Interviewer: An arginine on one of the target's helices sits among the aromatic rings of this site. The target is an abortive phage infection protein, or possibly one domain of it, and the binder is a nanobody, numbered sequentially along its chain.

Target: MTNEEAASLIQKLRERELESYRVSKDDFLLFRAVLTKQEDFLSFRGNAQHRGDVIYTYEPGWTK

Starting nanobody: QVQLVESGGGLVQAGGSLRLSCAASGYGVTLLTMGWFRQAPGKEREGVAAMIFADDNTLYADSVKGRFTISRDKGKNTVYLQMDSLKPEDTATYYCAAEYLNPRGNFYEQWGQGTQVTVSS

Computed backbone of the complex, before any changes:
């Protein structure tokens, strides 16, 4: 995964083109490094999965 | 696994200040983010501030920019939220949260118990 690919996926989540995205364990740190640079980082929610994958969704004003 | 210990909540007059702290402990973990969320009665939980440990970058909700400051102790896994110019609308339960990797590199999220902040007019 490249930085440009991660930024594109983050934008698709923000625009609701993707409902969710499953980030592999191997891609997690790169994806997260791009995500934490976003002004709206706190609106994204990661959900841990088996084998170290994380599913991200865009949930502005999210609750638990 | 990570344990979070929060402190610093209380009752304060509008225009006043409070400082929240959250200490994280855990063997062999890599902390990624520590931050603060809040929930007022009848409202959804919202993000307030976060510290990104890789580069010490900080993020804030628009409603608190310029009034709240997140910081951390170098060499300790403790973050602070300095809350200045407090308003009644800042009244909420404040939760510390941490994101981390365990020694096997798996992602986890942990939450504190919450601390009450009440701002009177």
């Amino acid at each position: 995964m490249t930085n440009e690919e991660a930024a594109s996926l983050i934008q698709k989540l923000r625009e609701r083109e993707l409902e969710s995205y499953r980030v592999s364990k191997d891609d997690f740190l790169l994806f997260r490094a791009v995500l934490t640079k976003q002004e709206d980082f706190l609106s994204f929610r990661g959900n841990a999965q088996h084998r170290g994958d994380v599913i991200y969704t865009y949930e502005p004003g999210w609750t638990k | 696994q990570v344990q979070l210990v929060e402190s610093g909540g209380g009752l304060v007059q509008a225009g006043g200040s409070l400082r929240l702290s959250c200490a994280a402990s855990g063997y062999g973990v890599t902390l990624l983010t520590m931050g603060w969320f809040r929930q007022a009665p009848g409202k959804e939980r919202e993000g307030v501030a976060a510290m990104i440990f890789a580069d010490d970058n900080t993020l804030y909700a628009d409603s608190v920019k310029g009034r709240f400051t997140i910081s951390r102790d170098k060499g300790k896994n403790t973050v602070y939220l300095q809350m200045d110019s407090l308003k009644p609308e800042d009244t909420a339960t404040y939760y510390c949260a941490a994101e981390y990797l365990n020694p096997r590199g798996n992602f986890y999220e942990q939450w504190g118990q919450g601390t009450q902040v009440t701002v009177s007019s």

How does the nanobody meet that arginine?

Designer: Its Thr33 hydrogen-bonds to the target's Arg32, and its Glu99 forms a salt bridge there. Nearby, CDR2 covers the target's Phe41, CDR3 covers Phe28, and the framework meets Trp62. These structures and all effects on binding are model predictions, with no assay behind them. Each mutant is compared with the template, the best design so far.

Interviewer: What about leucine 59 to methionine? In CDR2, Leu59 rests against the target's Phe41.

Designer: Predicted binding is essentially unchanged, so the template stays. Methionine keeps the Phe41 contact and also reaches the target's Glu39, with no evident benefit.

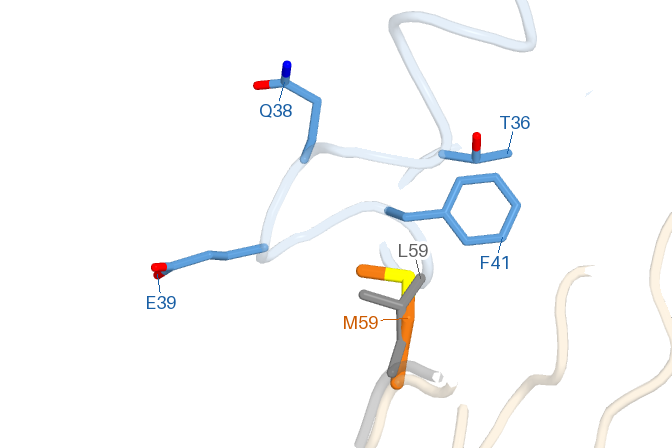
Leucine 59 to methionine near Glu39 and Phe41, with the old side chain gray, the new one orange and target residues blue. Only one of the repeated predictions is pictured each time, with dashes for its possible hydrogen bonds; the text counts only contacts that most of the models share.

Interviewer: And isoleucine 52 to tryptophan? This CDR2 residue lies against the target's Thr36 and Phe41.

Designer: That mutant is predicted to bind worse, and it cannot be placed reliably on the target. The indole is probably too bulky for the space isoleucine fills.

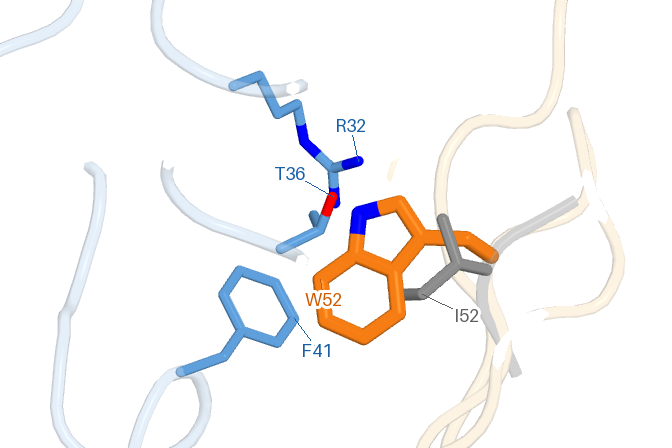
Isoleucine 52 to tryptophan, overlaid on the template's pose beside target Arg32, Thr36 and Phe41.

Interviewer: In CDR3, Phe107 touches the target's Phe28, Gly46, Ala48 and Val54. What does phenylalanine 107 to histidine do?

Designer: Predicted binding is reduced, and the binding position becomes uncertain. That patch is nonpolar, so a smaller, polar ring likely suits it poorly.

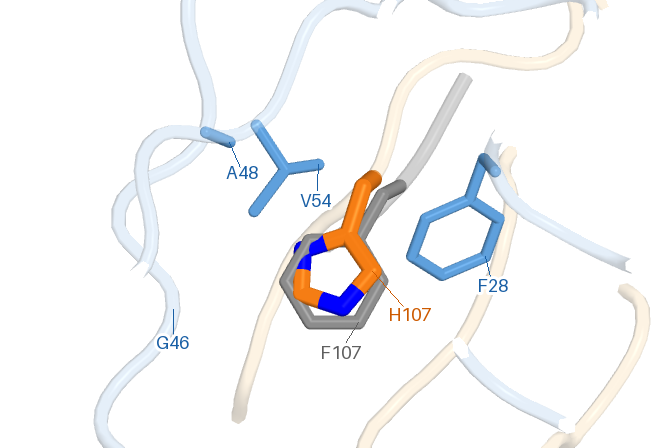
Phenylalanine 107 to histidine, with target Phe28, Gly46, Ala48 and Val54.

Interviewer: How about alanine 54 to aspartate, at a CDR2 position with no steady target contact?

Designer: The calculation favors it, and it becomes the template. Asp54 forms a salt bridge with the target's Arg32, while the binder's Glu99 loses its own. The binder's Leu32 also gains a backbone hydrogen bond to that arginine. The charge seems better met from CDR2.

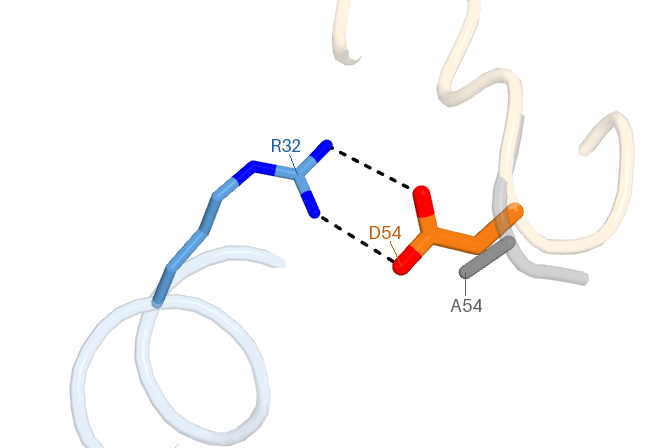
Alanine 54 to aspartate beside target Arg32.

Interviewer: Suppose we combine aspartate 54 to alanine, aspartate 55 to asparagine and asparagine 106 to phenylalanine. The aspartates pair with the target's Arg32 and Lys37 respectively, while Asn106 hydrogen-bonds to its Lys25 and touches Gly52.

Designer: Predicted binding is greatly reduced, and no dependable complex emerges. Removing two salt bridges and a hydrogen-bonding amide could explain that, though their shares cannot be separated.

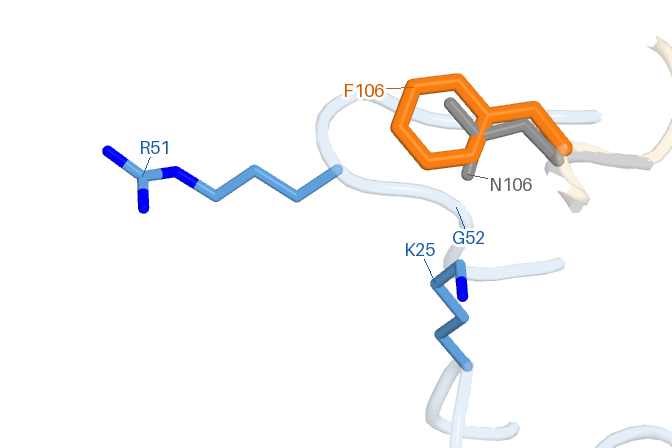
Asparagine 106 to phenylalanine, with target Lys25, Arg51 and Gly52.

Interviewer: Asn57 in CDR2 has no consistent partner on the target. What about asparagine 57 to histidine?

Designer: Predicted binding is improved, and His57 joins the template. It rests on the target's Thr36 and hydrogen-bonds to that residue's backbone. This apparently outweighs the contact lost between the binder's Phe107 and the target's Gly46.

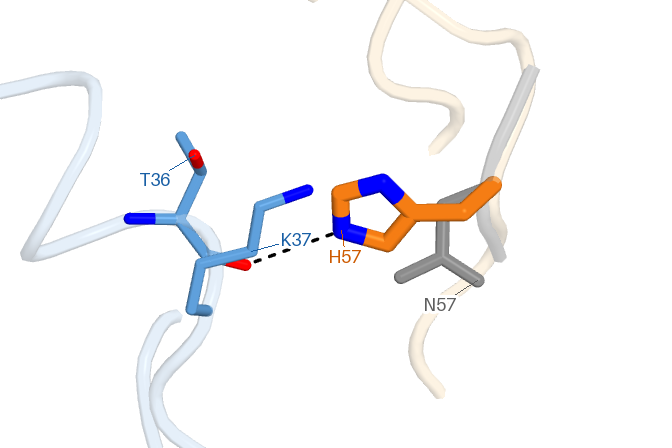
Asparagine 57 to histidine near target Thr36 and Lys37.

Interviewer: Take leucine 32 to glutamate, histidine 57 to tryptophan and glycine 105 to glutamine. Leu32 lies against the target's Phe28 and Arg32, His57 holds Thr36, and Gly105 grazes Lys25.

Designer: This mutant is predicted to bind far worse, and its placement is unresolved. A charge beside Phe28 may be costly, as may replacing His57, but no single mutation can be blamed.

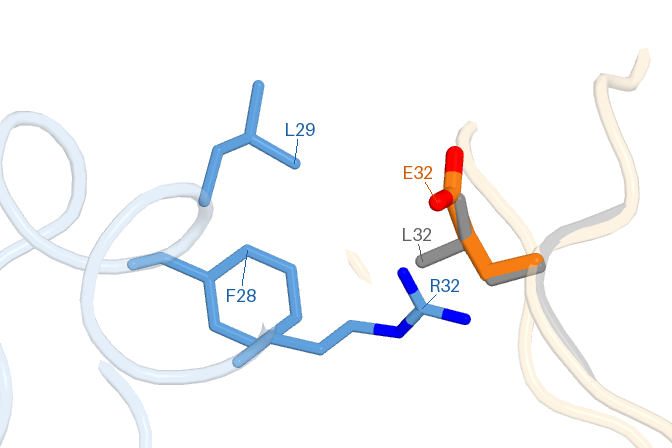
Leucine 32 to glutamate, overlaid on the template's pose near target Phe28, Leu29 and Arg32.

Interviewer: What about threonine 33 to aspartate in CDR1? The threonine hydrogen-bonds to the target's Arg32 and touches Phe41.

Designer: It is predicted to be tolerated, with no clear gain, so the template keeps threonine. Aspartate makes a salt bridge to Arg32 and retains Phe41, and the framework adds contacts with the target's Leu42, Gly61 and Trp62. Those contacts don't explain why the prediction holds level.

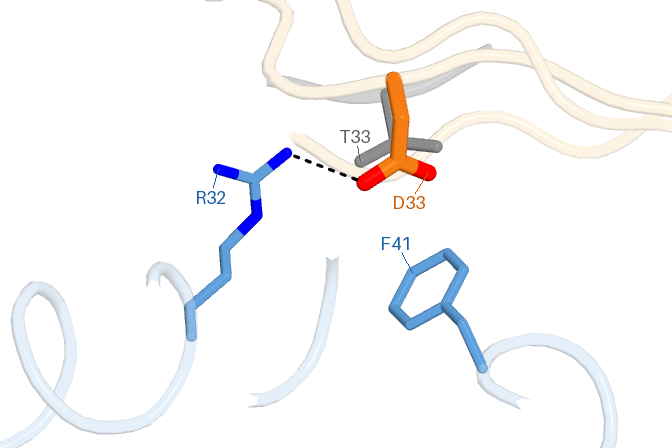
Threonine 33 to aspartate, with target Arg32 and Phe41.

Interviewer: And isoleucine 52 to histidine, at the position against the target's Thr36 and Phe41?

Designer: The calculation strongly disfavors it and finds no trustworthy arrangement. Since tryptophan is also disfavored, the spot likely prefers a compact aliphatic side chain to a flat ring.

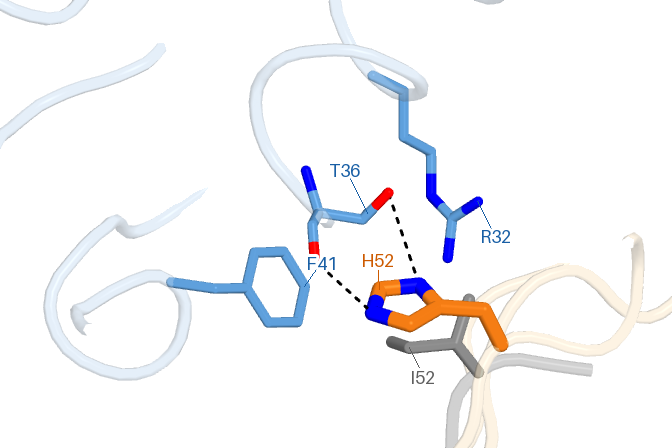
Isoleucine 52 to histidine among target Arg32, Thr36 and Phe41.

Interviewer: Consider threonine 33 to aspartate together with proline 103 to glutamate and arginine 104 to aspartate. Thr33 meets the target's Arg32 and Phe41, Pro103 has no steady contact, and Arg104 makes a backbone hydrogen bond to Lys25.

Designer: This mutant is predicted to bind better, and all three mutations enter the template. Asp33 pairs with Arg32, Glu103 finds no regular partner, and Asp104 keeps the backbone bond. The framework gains the target's Leu42 and Gly61, and Phe107 trades Ala48 for Gly46. A more negative CDR3 may suit the region around Lys25, but Asp33 alone made little difference and neither CDR3 mutation is isolated.

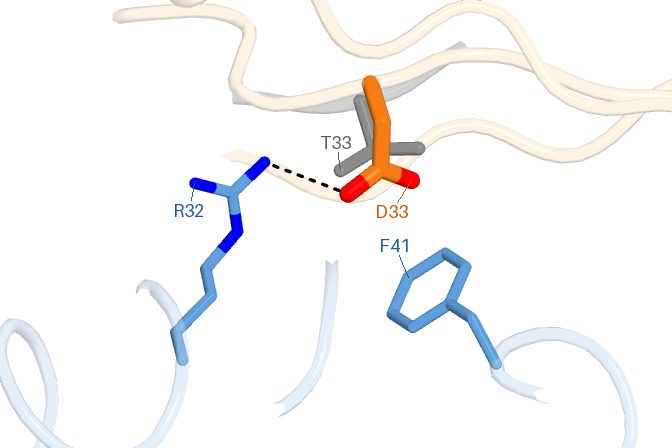
Threonine 33 to aspartate in the combined mutant, beside target Arg32 and Phe41.

Interviewer: Leu101 in CDR3 sits against the target's Phe28. What happens with leucine 101 to asparagine?

Designer: It is predicted to be severely damaging. Asparagine only skims Phe28, and the binder's Glu99 replaces Asp54 in pairing with the target's Arg32. The aromatic ring probably needs a hydrophobic cover.

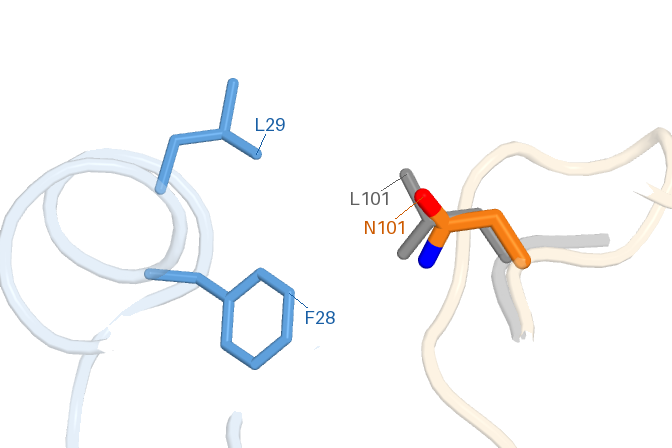
Leucine 101 to asparagine near target Phe28 and Leu29.

Interviewer: What of aspartate 55 to glycine, glycine 105 to aspartate and asparagine 106 to tyrosine? Asp55 pairs with the target's Lys37, Gly105 brushes Lys25, and Asn106 bonds to Lys25 beside Gly52.

Designer: Predicted binding is sharply reduced. Gly55 loses the salt bridge, Asp105 still hardly reaches Lys25, and Tyr106 lies against Lys25, Arg51 and Gly52 without the hydrogen bond. CDR2 also loses the bridge from Asp54, the hydrogen bond from His57 and the contact between Ala50 and the target's Phe41. The cost may be spread over several sites.

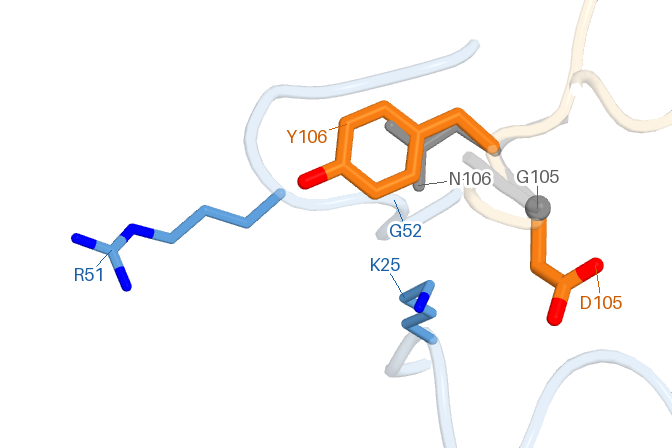
Asparagine 106 to tyrosine and glycine 105 to aspartate, with target Lys25, Arg51 and Gly52.

Interviewer: How do aspartate 55 to arginine, glutamate 99 to proline and tyrosine 108 to tryptophan fare together? Asp55 pairs with the target's Lys37, Glu99 grazes Phe41, and Tyr108 covers Ala48.

Designer: The set is heavily disfavored by the calculation, leaving the binding mode unclear. Arginine could repel Lys37 and proline could distort CDR3, though either is conjecture.

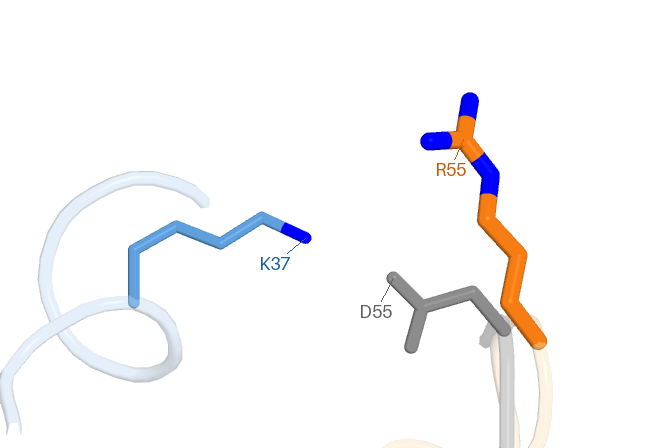
Aspartate 55 to arginine, overlaid on the template's pose beside target Lys37.

Interviewer: And isoleucine 52 to glutamine, aspartate 104 to glutamate and glycine 105 to arginine? Ile52 contacts the target's Thr36 and Phe41, Asp104 makes the backbone bond to Lys25, and Gly105 just reaches that lysine.

Designer: This mutant is predicted to bind much worse, with no settled position on the target. Losing Ile52 would fit the earlier results, but a positive charge near Lys25 might contribute too.

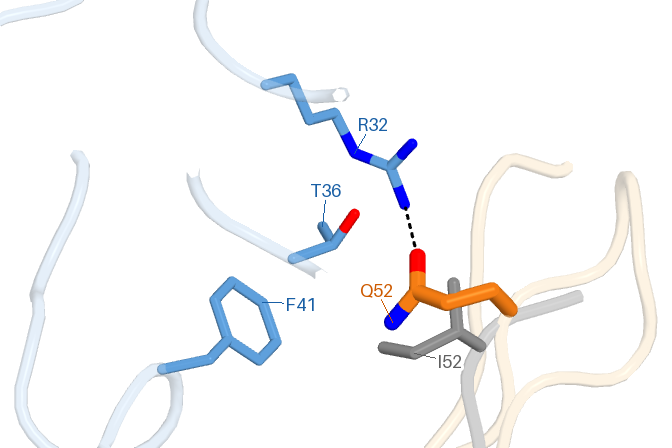
Isoleucine 52 to glutamine, with target Arg32, Thr36 and Phe41.

Interviewer: What does asparagine 106 to tyrosine do alone, replacing the residue that bonds to the target's Lys25 and touches Gly52?

Designer: Even alone, it greatly reduces predicted binding. The ring contacts Lys25, Arg51 and Gly52, but the hydrogen bond disappears, and the binder's Ala50 leaves the target's Phe41. A small polar side chain appears to matter more here than added surface.

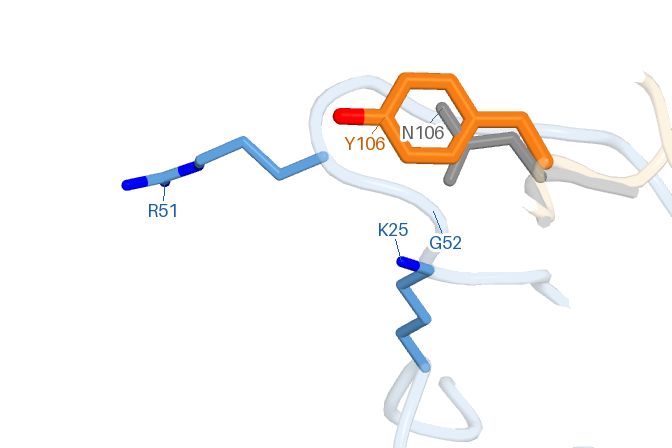
Asparagine 106 to tyrosine among target Lys25, Arg51 and Gly52.

Interviewer: How does leucine 59 to methionine fare in the current template, where Leu59 still touches the target's Phe41?

Designer: Here predicted binding is reduced. Methionine keeps Phe41 without reaching the target's Glu39, and the binder's Ala50 loses its Phe41 contact. Whether this swap is tolerated seems to depend on the surrounding residues.

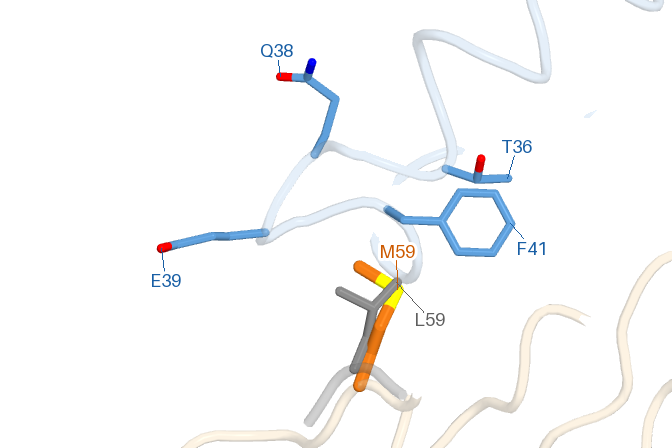
Leucine 59 to methionine near target Thr36, Gln38, Glu39 and Phe41.

Interviewer: And aspartate 33 to glutamate? Asp33 pairs with the target's Arg32 and touches Phe41.

Designer: The calculation finds it highly damaging. Glutamate keeps both contacts, and Phe107 regains the target's Ala48, but the binder's Phe37, Glu44 and Ala50 lose Leu42, Gly61 and Phe41 respectively. With threonine and aspartate both accepted, the longer side chain probably nudges the nanobody out of position.

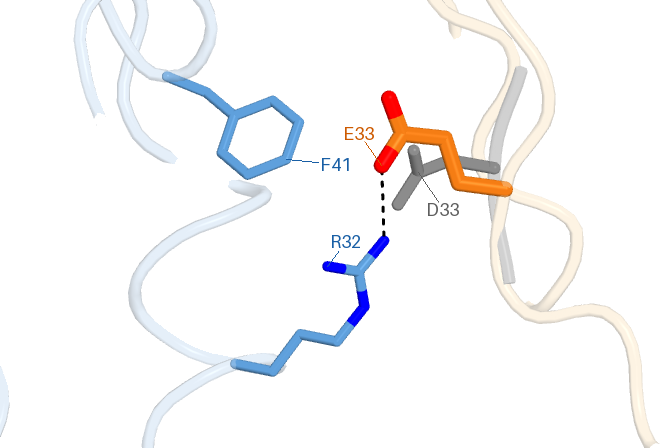
Aspartate 33 to glutamate, with target Arg32 and Phe41.

Interviewer: Which design comes out best?

Designer: The template carrying Asp33, Asp54, His57, Glu103 and Asp104. It is predicted to bind far better than the starting nanobody, with a confidently modelled interface.

Final nanobody: QVQLVESGGGLVQAGGSLRLSCAASGYGVTLLDMGWFRQAPGKEREGVAAMIFDDDHTLYADSVKGRFTISRDKGKNTVYLQMDSLKPEDTATYYCAAEYLNEDGNFYEQWGQGTQVTVSS

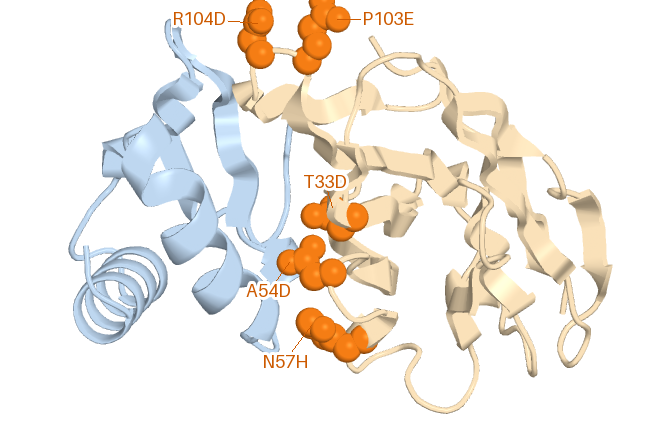
The final complex, with the target pale blue, the binder pale orange and side chains that differ from the start as orange spheres.

Interviewer: So what does this target want from a binder?

Designer: The predictions favor short acidic side chains facing its positive charges: Asp33 and Asp54 at the target's Arg32, and Asp55 at Lys37. The binder's Glu109 also pairs with the target's Arg45. They favor hydrophobic cover for the target's rings, with Leu32, Leu101 and Phe107 on Phe28, Ala50, Ile52 and Leu59 on Phe41, and framework Phe37 and Trp111 on Trp62. Hydrogen bonds complete the interface, from His57 to the target's Thr36 backbone and from Asn106 to its Lys25.

The predictions argue against rings at binder position 52, polar replacements at 101 and 107, a large aromatic at 106 and a longer acid at 33. Around this site, they favor a side chain that fits the space as well as matching the charge.